The target is an F-box associated domain-containing protein from the plant Microthlaspi erraticum, and the sequence used here may represent just one domain of it. Its site is a patch of strands, loops and short helices where several arginines lie among hydrophobic side chains.

Target sequence: MYLGYDQHNDQYKIMRTIRRETQVRCLEYSVCTLRLGDQSSFSSWRRVEGGKSDYFRDTNALCINGVVYYGAPSNSFDMNHMIVSFDVASERLLFLEAPKEKMLLRLINYQGKLGCFCRTNDNSYSLWILDDAKKQIWFKTCVFSPSFDDLYRKLSLRTCGATDDGEIVFVSQLVNDVFEIFYYDLKKNNVSKIVRNGDISEDGDRRPPRSLPMHLISSLENIRATPGYVSL

Starting binder, a helical minibinder of 85 residues: MTREEVKEELKRLLDESLKEAEERLDELGDRVELYAPLYREIRDYYSKKYRDVMESNGYSKKEIEDFIFYTNNRLANLVEIFEEQ

Predicted complex (target, then binder):
Amino acid sequence: MYLGYDQHNDQYKIMRTIRRETQVRCLEYSVCTLRLGDQSSFSSWRRVEGGKSDYFRDTNALCINGVVYYGAPSNSFDMNHMIVSFDVASERLLFLEAPKEKMLLRLINYQGKLGCFCRTNDNSYSLWILDDAKKQIWFKTCVFSPSFDDLYRKLSLRTCGATDDGEIVFVSQLVNDVFEIFYYDLKKNNVSKIVRNGDISEDGDRRPPRSLPMHLISSLENIRATPGYVSL
Amino acid sequence: MTREEVKEELKRLLDESLKEAEERLDELGDRVELYAPLYREIRDYYSKKYRDVMESNGYSKKEIEDFIFYTNNRLANLVEIFEEQ
């Protein structure tokens, strides 16, 4: 399930996909409205028209400016991805072709636009920014430095977004030891800053937070609570 | 197995891995210090299964490494959803 926000009507909606295992990869899309008040409640489920049956999610999901996005493969093994987008206000689906890269790894909010973090055919990384969804116009940033692949794989890095200055933020998954935050400068095409637990706070906080420091990514709009993958 | 049959088996194994991870992450709840060990356990177990199936069916070292990289990324994305609670 995917949480989205319609800023025009100040409404939260949940989109869900239902798998039909009796046939080859059947997805049905439906949506309900969250009613906020003394007793929070859900509307009945409404069917979303124009759904495609075989676009199962394989990336994170997020909501940017009232649009929920996630990545899905276009077919079994070519690693070509589609982007499923859901406009919360209109309740309309749009299926975008992802950038033509080896793999779509993650989606980020890059300064209010959808960013696709990808692995290249040469086993490096690139970030593609969606400039116009209707025209499917993407802007490619630099190809990341080859040395970044060693760091990315060694530390099992994941991108968590971008700063207001356009630096790409990565974190290690080894949260039981040293929690490290890497800032990648796209202009210099290199890691520009590394922050370890305790370097972010001067108040003597000795343990890294499990989530990213919100003040470093506060310009990002994320729907991290996707109901199908979040304990609610 | 044909190439298509191998792809279906690899998808089944991947779906199994993600379902196991989701169930065990739910059971762990807020014990987030156990998420990284769980990730590594599931990754290592299923990476061996993917490799065994692909090697037995004539896949190249590159093809195997690419698929394992992809599945590791999928598992990491799932673990992150639980970490953000």
């Amino acid at each position: 399930m995917y949480l989205g926000y319609d800023q025009h009507n100040d409404q939260y909606k949940i989109m869900r996909t239902i798998r039909r295992e009796t046939q080859v990869r059947c997805l049905e899309y439906s949506v309900c409205t969250l009613r906020l008040g003394d007793q929070s409640s859900f509307s009945s489920w409404r069917r979303v028209e124009g759904g495609k049956s075989d676009y199962f999610r394989d990336t994170n999901a997020l909501c940017i400016n009232g649009v929920v996005y996630y990545g899905a493969p276009s077919n079994s093994f070519d690693m070509n991805h589609m982007i499923v987008s859901f406009d919360v206000a209109s309740e309309r689906l749009l299926f975008l072709e992802a950038p033509k890269e080896k793999m779509l790894l993650r989606l980020i909010n890059y300064q209010g636009k959808l960013g696709c973090f990808c692995r290249t055919n040469d086993n490096s990384y690139s970030l593609w920014i969606l400039d116009d969804a209707k025209k499917q116009i993407w802007f490619k940033t630099c190809v990341f430095s080859p040395s970044f692949d060693d760091l990315y794989r060694k530390l099992s890095l994941r991108t968590c977004g971008a700063t207001d200055d356009g630096e790409i933020v990565f974190v290690s998954q080894l949260v039981n030891d040293v929690f490290e935050i890497f800032y990648y400068d796209l202009k210099k095409n290199n890691v520009s800053k590394i922050v370890r637990n305790g370097d972010i706070s001067e108040d003597g906080d000795r343990r890294p937070p499990r989530s990213l420091p919100m003040h470093l990514i506060s310009s990002l709009e994320n729907i991290r609570a996707t109901p199908g993958y979040v304990s609610l | 197995m044909t190439r298509e049959e191998v792809k279906e088996e690899l998808k089944r194994l991947l779906d199994e891995s993600l379902k196991e991870a989701e169930e065990r992450l739910d059971e762990l709840g807020d014990r987030v210090e156990l998420y990284a060990p769980l990730y590594r356990e599931i990754r290592d177990y299923y990476s061996k299964k993917y490799r065994d199936v692909m090697e037995s069916n004539g896949y190249s070292k590159k093809e195997i490494e690419d698929f394992i990289f992809y599945t590791n990324n999928r598992l990491a994305n799932l673990v992150e959803i639980f970490e953000e609670q």

All structures and binding outcomes described here come from prediction, and none has been measured. At the start, the binder's third helix makes most of the contacts, running across the target's Met103, Leu105, Arg106 and Arg158. Each round alters the current lead, initially this starting design, and is judged against it.

Round 1 makes F69Y+F82Q, both in the third helix. Phe69 rests among the target's Met103, Leu105, Arg119, Tyr125, Tyr152 and Arg153, while Phe82 only grazes target Tyr229. The pair is predicted to bind much worse and is discarded. Tyr69 hydrogen-bonds to Tyr125 but leaves Met103 and Tyr152, Gln82 finds no lasting partner, and the binder shifts. The added hydroxyl may fit poorly, although either substitution could be responsible.

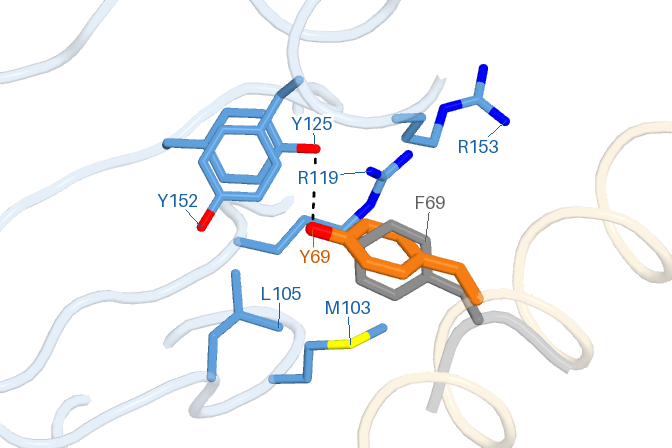
F69Y, with the old side chain in gray, the new one in orange and target residues, including Met103, Tyr125 and Tyr152, in blue. These views use one predicted model apiece and draw its polar contacts as dashes; some don't hold up in repeat predictions, and the text doesn't count them.

Round 2 tries F69L alone, replacing the same ring between target Met103 and Tyr125. This is predicted to strengthen binding, and the variant becomes the current lead. Leu69 keeps all the ring's partners except Tyr152, and in the adjusted pose binder Asp66 gains a salt bridge to target Arg119. A smaller, still hydrophobic side chain probably lets the helix settle more comfortably.

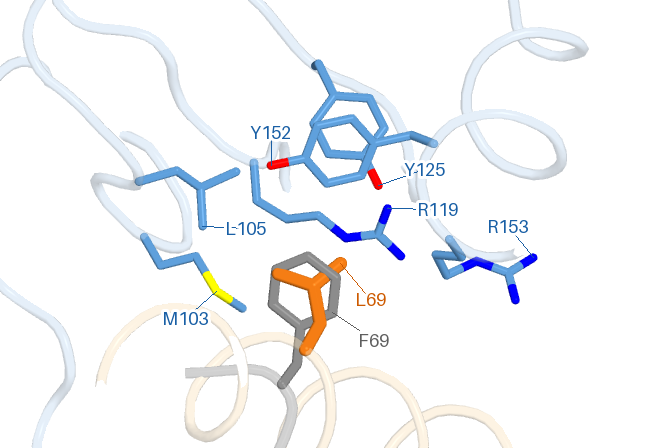
F69L beside target Met103, Leu105, Arg119 and Tyr125.

Round 3 combines A76L+V79I in the third helix, where Ala76 lies against target Arg158 and Val79 against target Met214. The variant is predicted to bind more weakly and is dropped. Leu76 also reaches target Gln173, but Ile79 has no stable contact, and binder Tyr39 leaves target Leu174. Extra bulk at one or both positions may displace the helix.

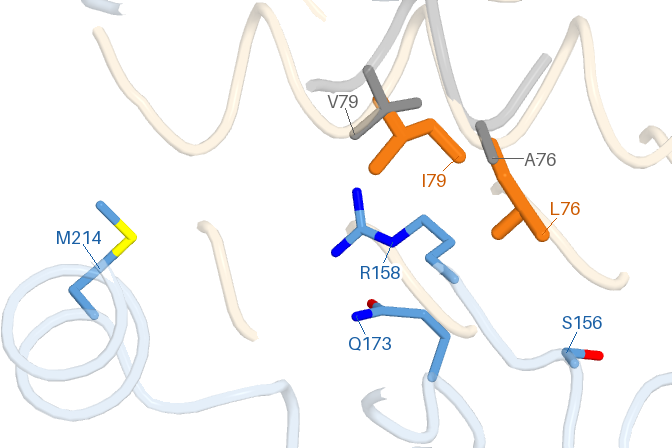
A76L+V79I near target Arg158, Gln173 and Met214.

In round 4, K7S shortens a first-helix lysine that just brushes target Phe77. Predicted binding is essentially unchanged, so the current lead stays. Serine brushes the same ring, suggesting that this position contributes little.

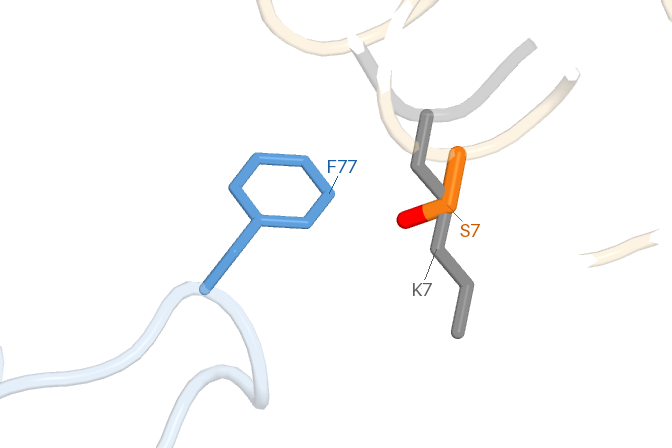
K7S next to target Phe77.

Round 5 introduces E83V near the end of the third helix, where the glutamate lies against target Met214 and His215 and hydrogen-bonds to their backbone. The variant is predicted to bind about as well as before and is not kept. Val83 retains only a glancing contact with His215, so those hydrogen bonds appear dispensable in this design.

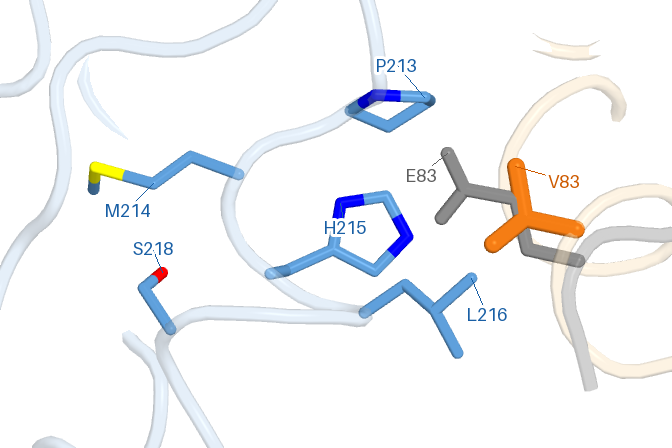
E83V alongside target Met214 and His215.

Round 6 makes D66H+Q85V. Asp66, in the third helix, forms salt bridges with target Lys102 and Arg119, whereas the terminal Gln85 has no regular partner. The pair is predicted to weaken binding greatly and is set aside. His66 touches target Met79, Lys102 and Met103 without forming either salt bridge, Val85 remains free, and the binder moves. Losing the negative charge is the likeliest cause, though it is not tested alone.

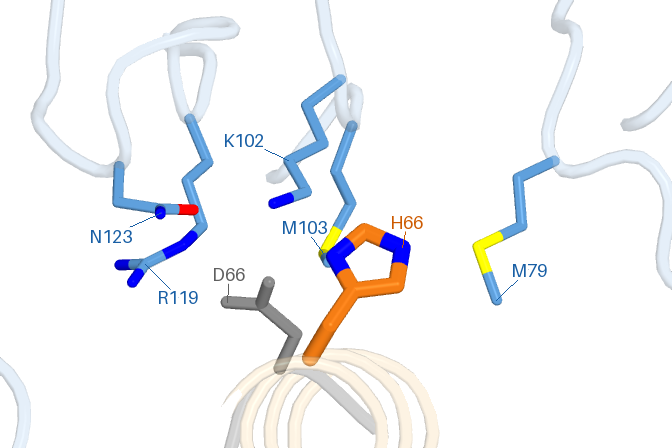
D66H among target Met79, Lys102, Met103 and Arg119.

Round 7 pairs K11H+D66S, replacing a first-helix lysine that rests on target Phe77 and the same salt-bridging aspartate. This variant is predicted to bind worse, leaving the current lead in place. His11 adds a hydrogen bond to the backbone of target Ser76, and Ser66 makes one to target Lys102. As in round 6, the results suggest that neutral contacts poorly replace the charge pairs, though His11 may share the blame.

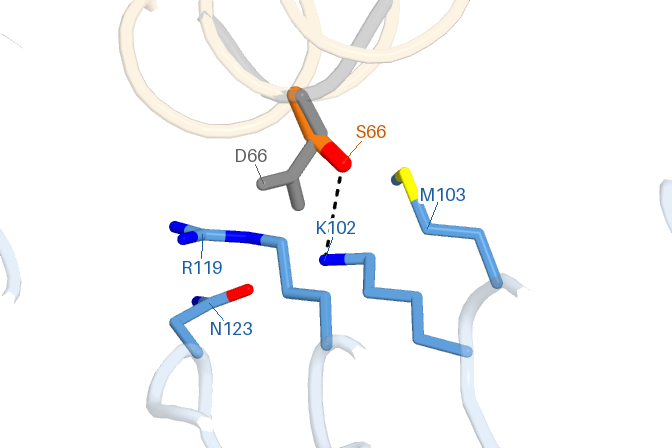
D66S facing target Lys102 and Arg119.

In round 8, E80R reverses the charge of a third-helix residue that forms salt bridges with target Arg106 and Arg158. It is predicted to bind far more weakly and is rejected. Arg80 touches target Leu174 but places its positive charge beside Arg158, and the pose shifts. Exchanging attraction for repulsion plausibly explains the loss.

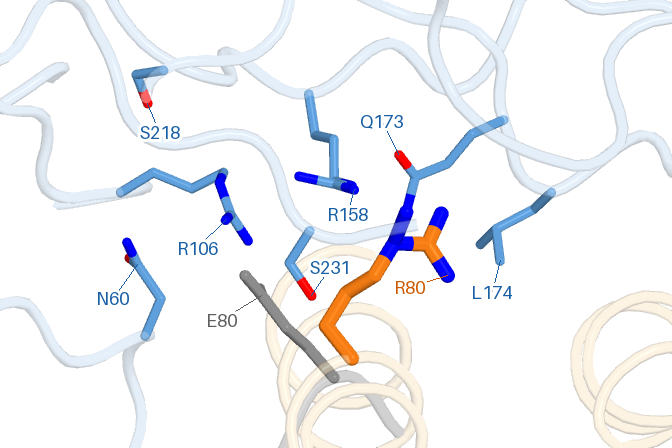
E80R near target Arg106, Arg158 and Leu174.

Round 9 tests N73R+E84D in the third helix. Asn73 sits against target Leu105 and hydrogen-bonds to its backbone, while Glu84 scarcely reaches target Arg57. The pair is predicted to bind much worse and is abandoned. No reliable binding pose emerges, so the new contacts are unknown. A long, positive side chain may be hard to accommodate so near the target's arginines, but that remains conjecture.

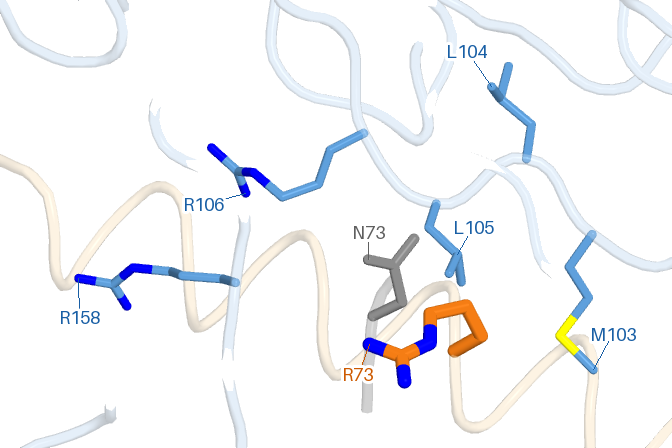
N73R with target Leu105, Arg106 and Arg158.

Round 10 makes K62Q+F67K in the third helix, where Lys62 touches target Asn123 and Phe67 touches target Phe77. The variant is predicted to bind more tightly and takes over as the current lead. Gln62 stays on Asn123, while Lys67 has no persistent contact. The second helix gains a hold on target Leu174, through Ala36 and a hydrogen bond from Arg40 to the target backbone. These gains may matter, but local contacts do not show which substitution helps.

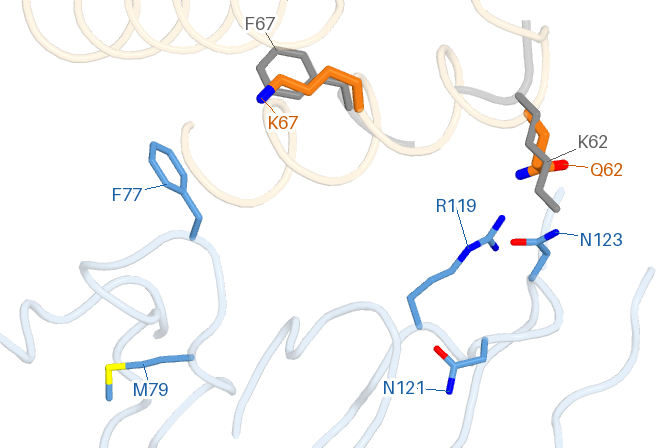
K62Q+F67K near target Asn123 and Phe77.

Round 11 applies Q62K+E83L, restoring lysine beside target Asn123 and replacing a glutamate that now only skims target Gln173 and Pro213 to His215. The combination is predicted to weaken binding and is not retained. Lys62 still touches Asn123, and Leu83 skims Gln173 and Leu174. Binder Arg40 loses its bond to Leu174, and binder Glu65 its salt bridge to target Arg153. Lysine may be less welcome on this positive surface, but Leu83 cannot be excluded.

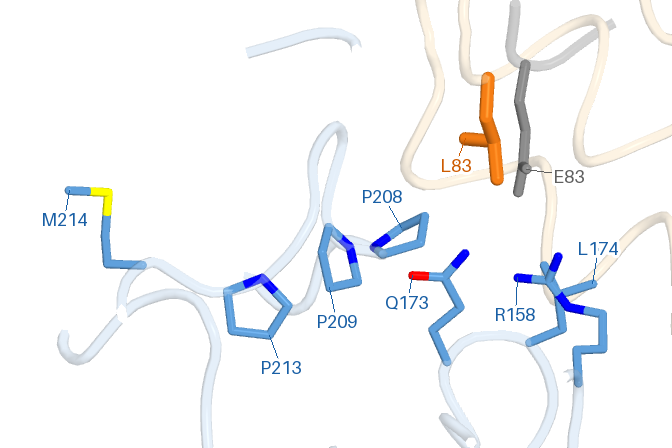
E83L near target Gln173, Leu174 and Met214.

Round 12 introduces R43F+R74S. Arg43, in the second helix, lightly contacts target Ser156 and Val175, and Arg74, in the third, lies against target Asp58. The pair is predicted to bind far worse and is discarded. Phe43 hardly reaches Ser156, Ser74 loses contact, and binder Ala36, Tyr39 and Arg40 all leave target Leu174. Losing either the positive charge near Asp58 or the second helix's hold could be the cause.

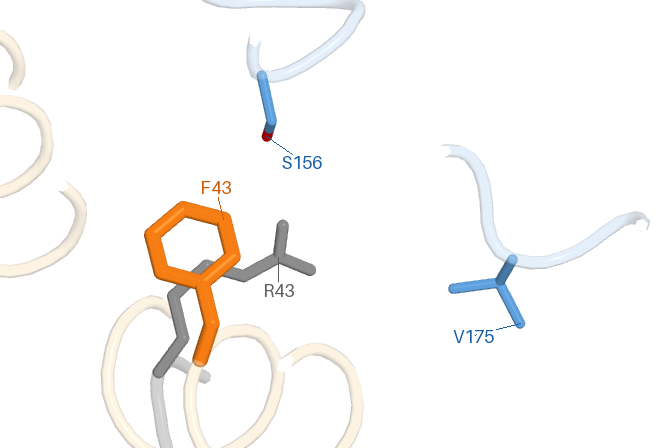
R43F beside target Ser156 and Val175.

Round 13 makes R74K+I81F in the third helix, where Arg74 rests on target Asp58 and Ile81 on target Arg57. This design is predicted to bind better and becomes the current lead. Lys74 forms a salt bridge with Asp58 and a hydrogen bond to the backbone of target Phe56, while Phe81 nestles against target Arg19, Leu27 and Tyr55. The new pose also brings first-helix Leu18, Glu22 and Asp26 to target Phe56, Tyr55 and Arg19, respectively. The broader interface probably accounts for the gain, which belongs to the pair.

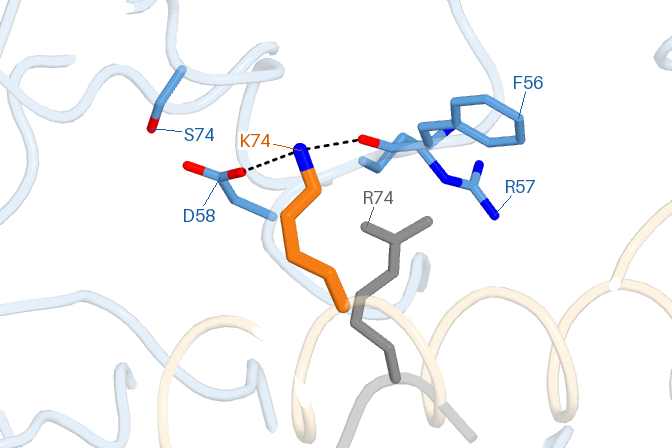
R74K next to target Phe56, Arg57 and Asp58.

In round 14, D26A removes a first-helix aspartate that pairs with target Arg19 but also lies near target Glu21. The variant is predicted to bind more weakly and is dropped. Ala26 makes no lasting contact, and binder Glu22 leaves target Tyr55. The salt bridge apparently outweighs any repulsion from Glu21.

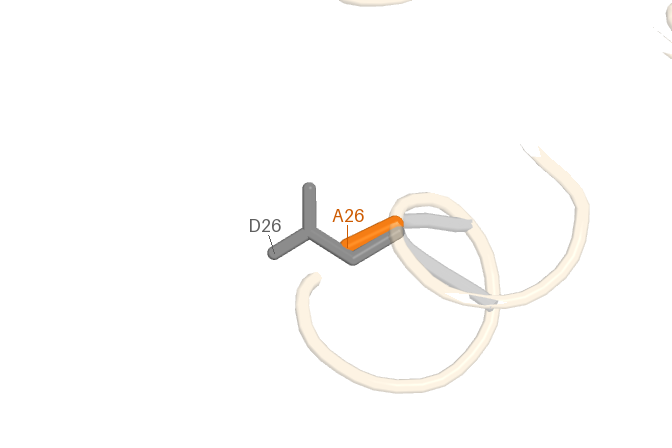
D26A, with the old binder laid onto the new pose and no target residue close enough to draw.

Round 15 combines E80Y+E83V. Glu80 bridges target Arg106 and Arg158, and Glu83 now hydrogen-bonds to the backbone of target Leu232. The pair is predicted to weaken binding sharply and is rejected. Tyr80 lies on target Arg158 and Leu174, and Val83 on target Met214, but the first-helix contacts from round 13 disappear. Round 8 points to the lost charge at position 80 as the likely cause, although E83V, harmless earlier, may matter in this pose.

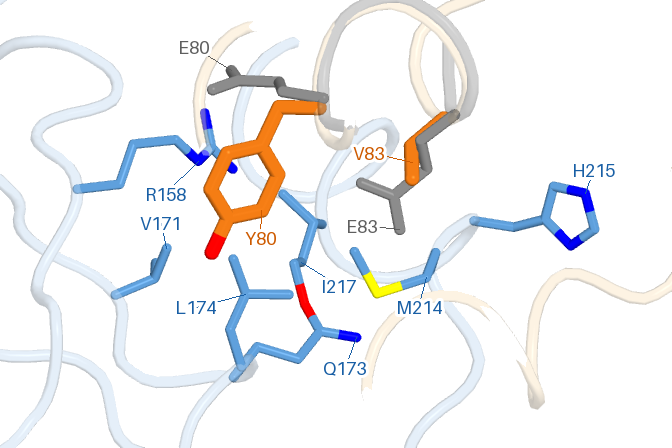
E80Y+E83V near target Arg158, Leu174 and Met214, with the old binder laid onto the new pose.

Round 16 tests Y70A+Q85F. Tyr70, in the third helix, rests on target Met103, while Gln85 grazes target Arg19. The variant is predicted to bind worse, and the current lead stands. Ala70 scarcely reaches Met103, Phe85 settles on target Val230 and Ser231, and the same first-helix contacts are lost. Either reduced packing or the new terminal ring could be tipping the binder away.

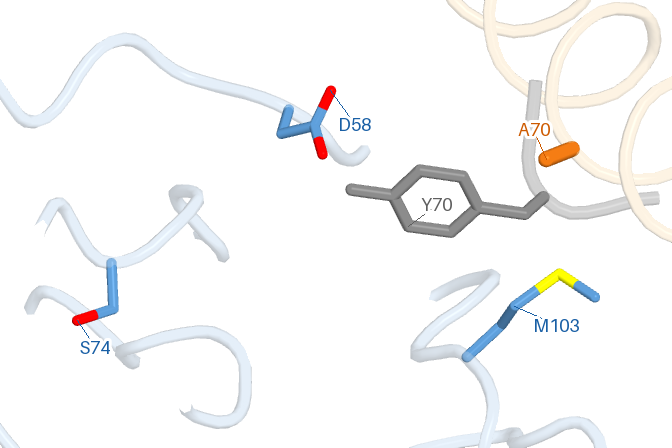
Y70A with target Asp58, Ser74 and Met103.

The best design is the one from round 13, carrying K62Q+F67K+F69L+R74K+I81F. It is predicted to bind much more tightly than the starting binder, and its interface is modelled with confidence.

Final sequence: MTREEVKEELKRLLDESLKEAEERLDELGDRVELYAPLYREIRDYYSKKYRDVMESNGYSKQEIEDKILYTNNKLANLVEFFEEQ

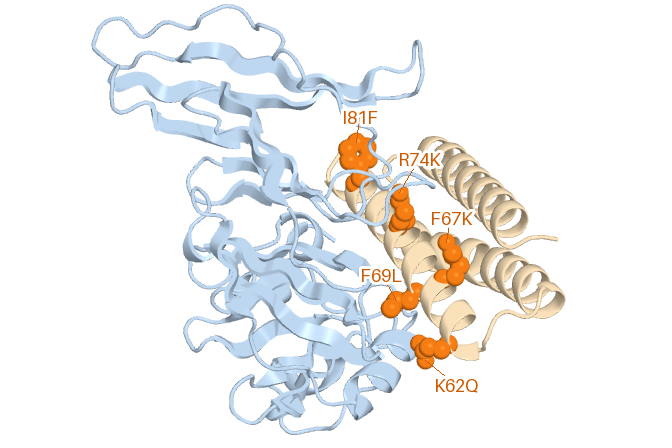
The whole final complex, with the target in pale blue, the binder in pale orange and side chains that differ from the start as orange spheres.

For this target, the predictions favor a third helix that combines acidic side chains with well-fitted hydrophobic ones. Single substitutions give the clearest support to binder Glu80 facing target Arg106 and Arg158, binder Leu69 against target Met103, and first-helix Asp26 facing target Arg19.

Paired substitutions give less certain support to binder Asp66 by target Lys102 and Arg119, Asn73 along the target backbone at Leu105, and Tyr70 on target Met103. They also favor binder Lys74 by target Asp58 together with Phe81 against target Leu27 and Tyr55, and neutral Gln62 together with Lys67.

The predictions argue most firmly against a positive charge at binder position 80 and, more broadly, against removing the acids at 26, 66 and 80. Added bulk at 69, 73, 76 or 79 is also suspect, as are changes that pull the first helix off target Tyr55 and Phe56 or the second off target Leu174.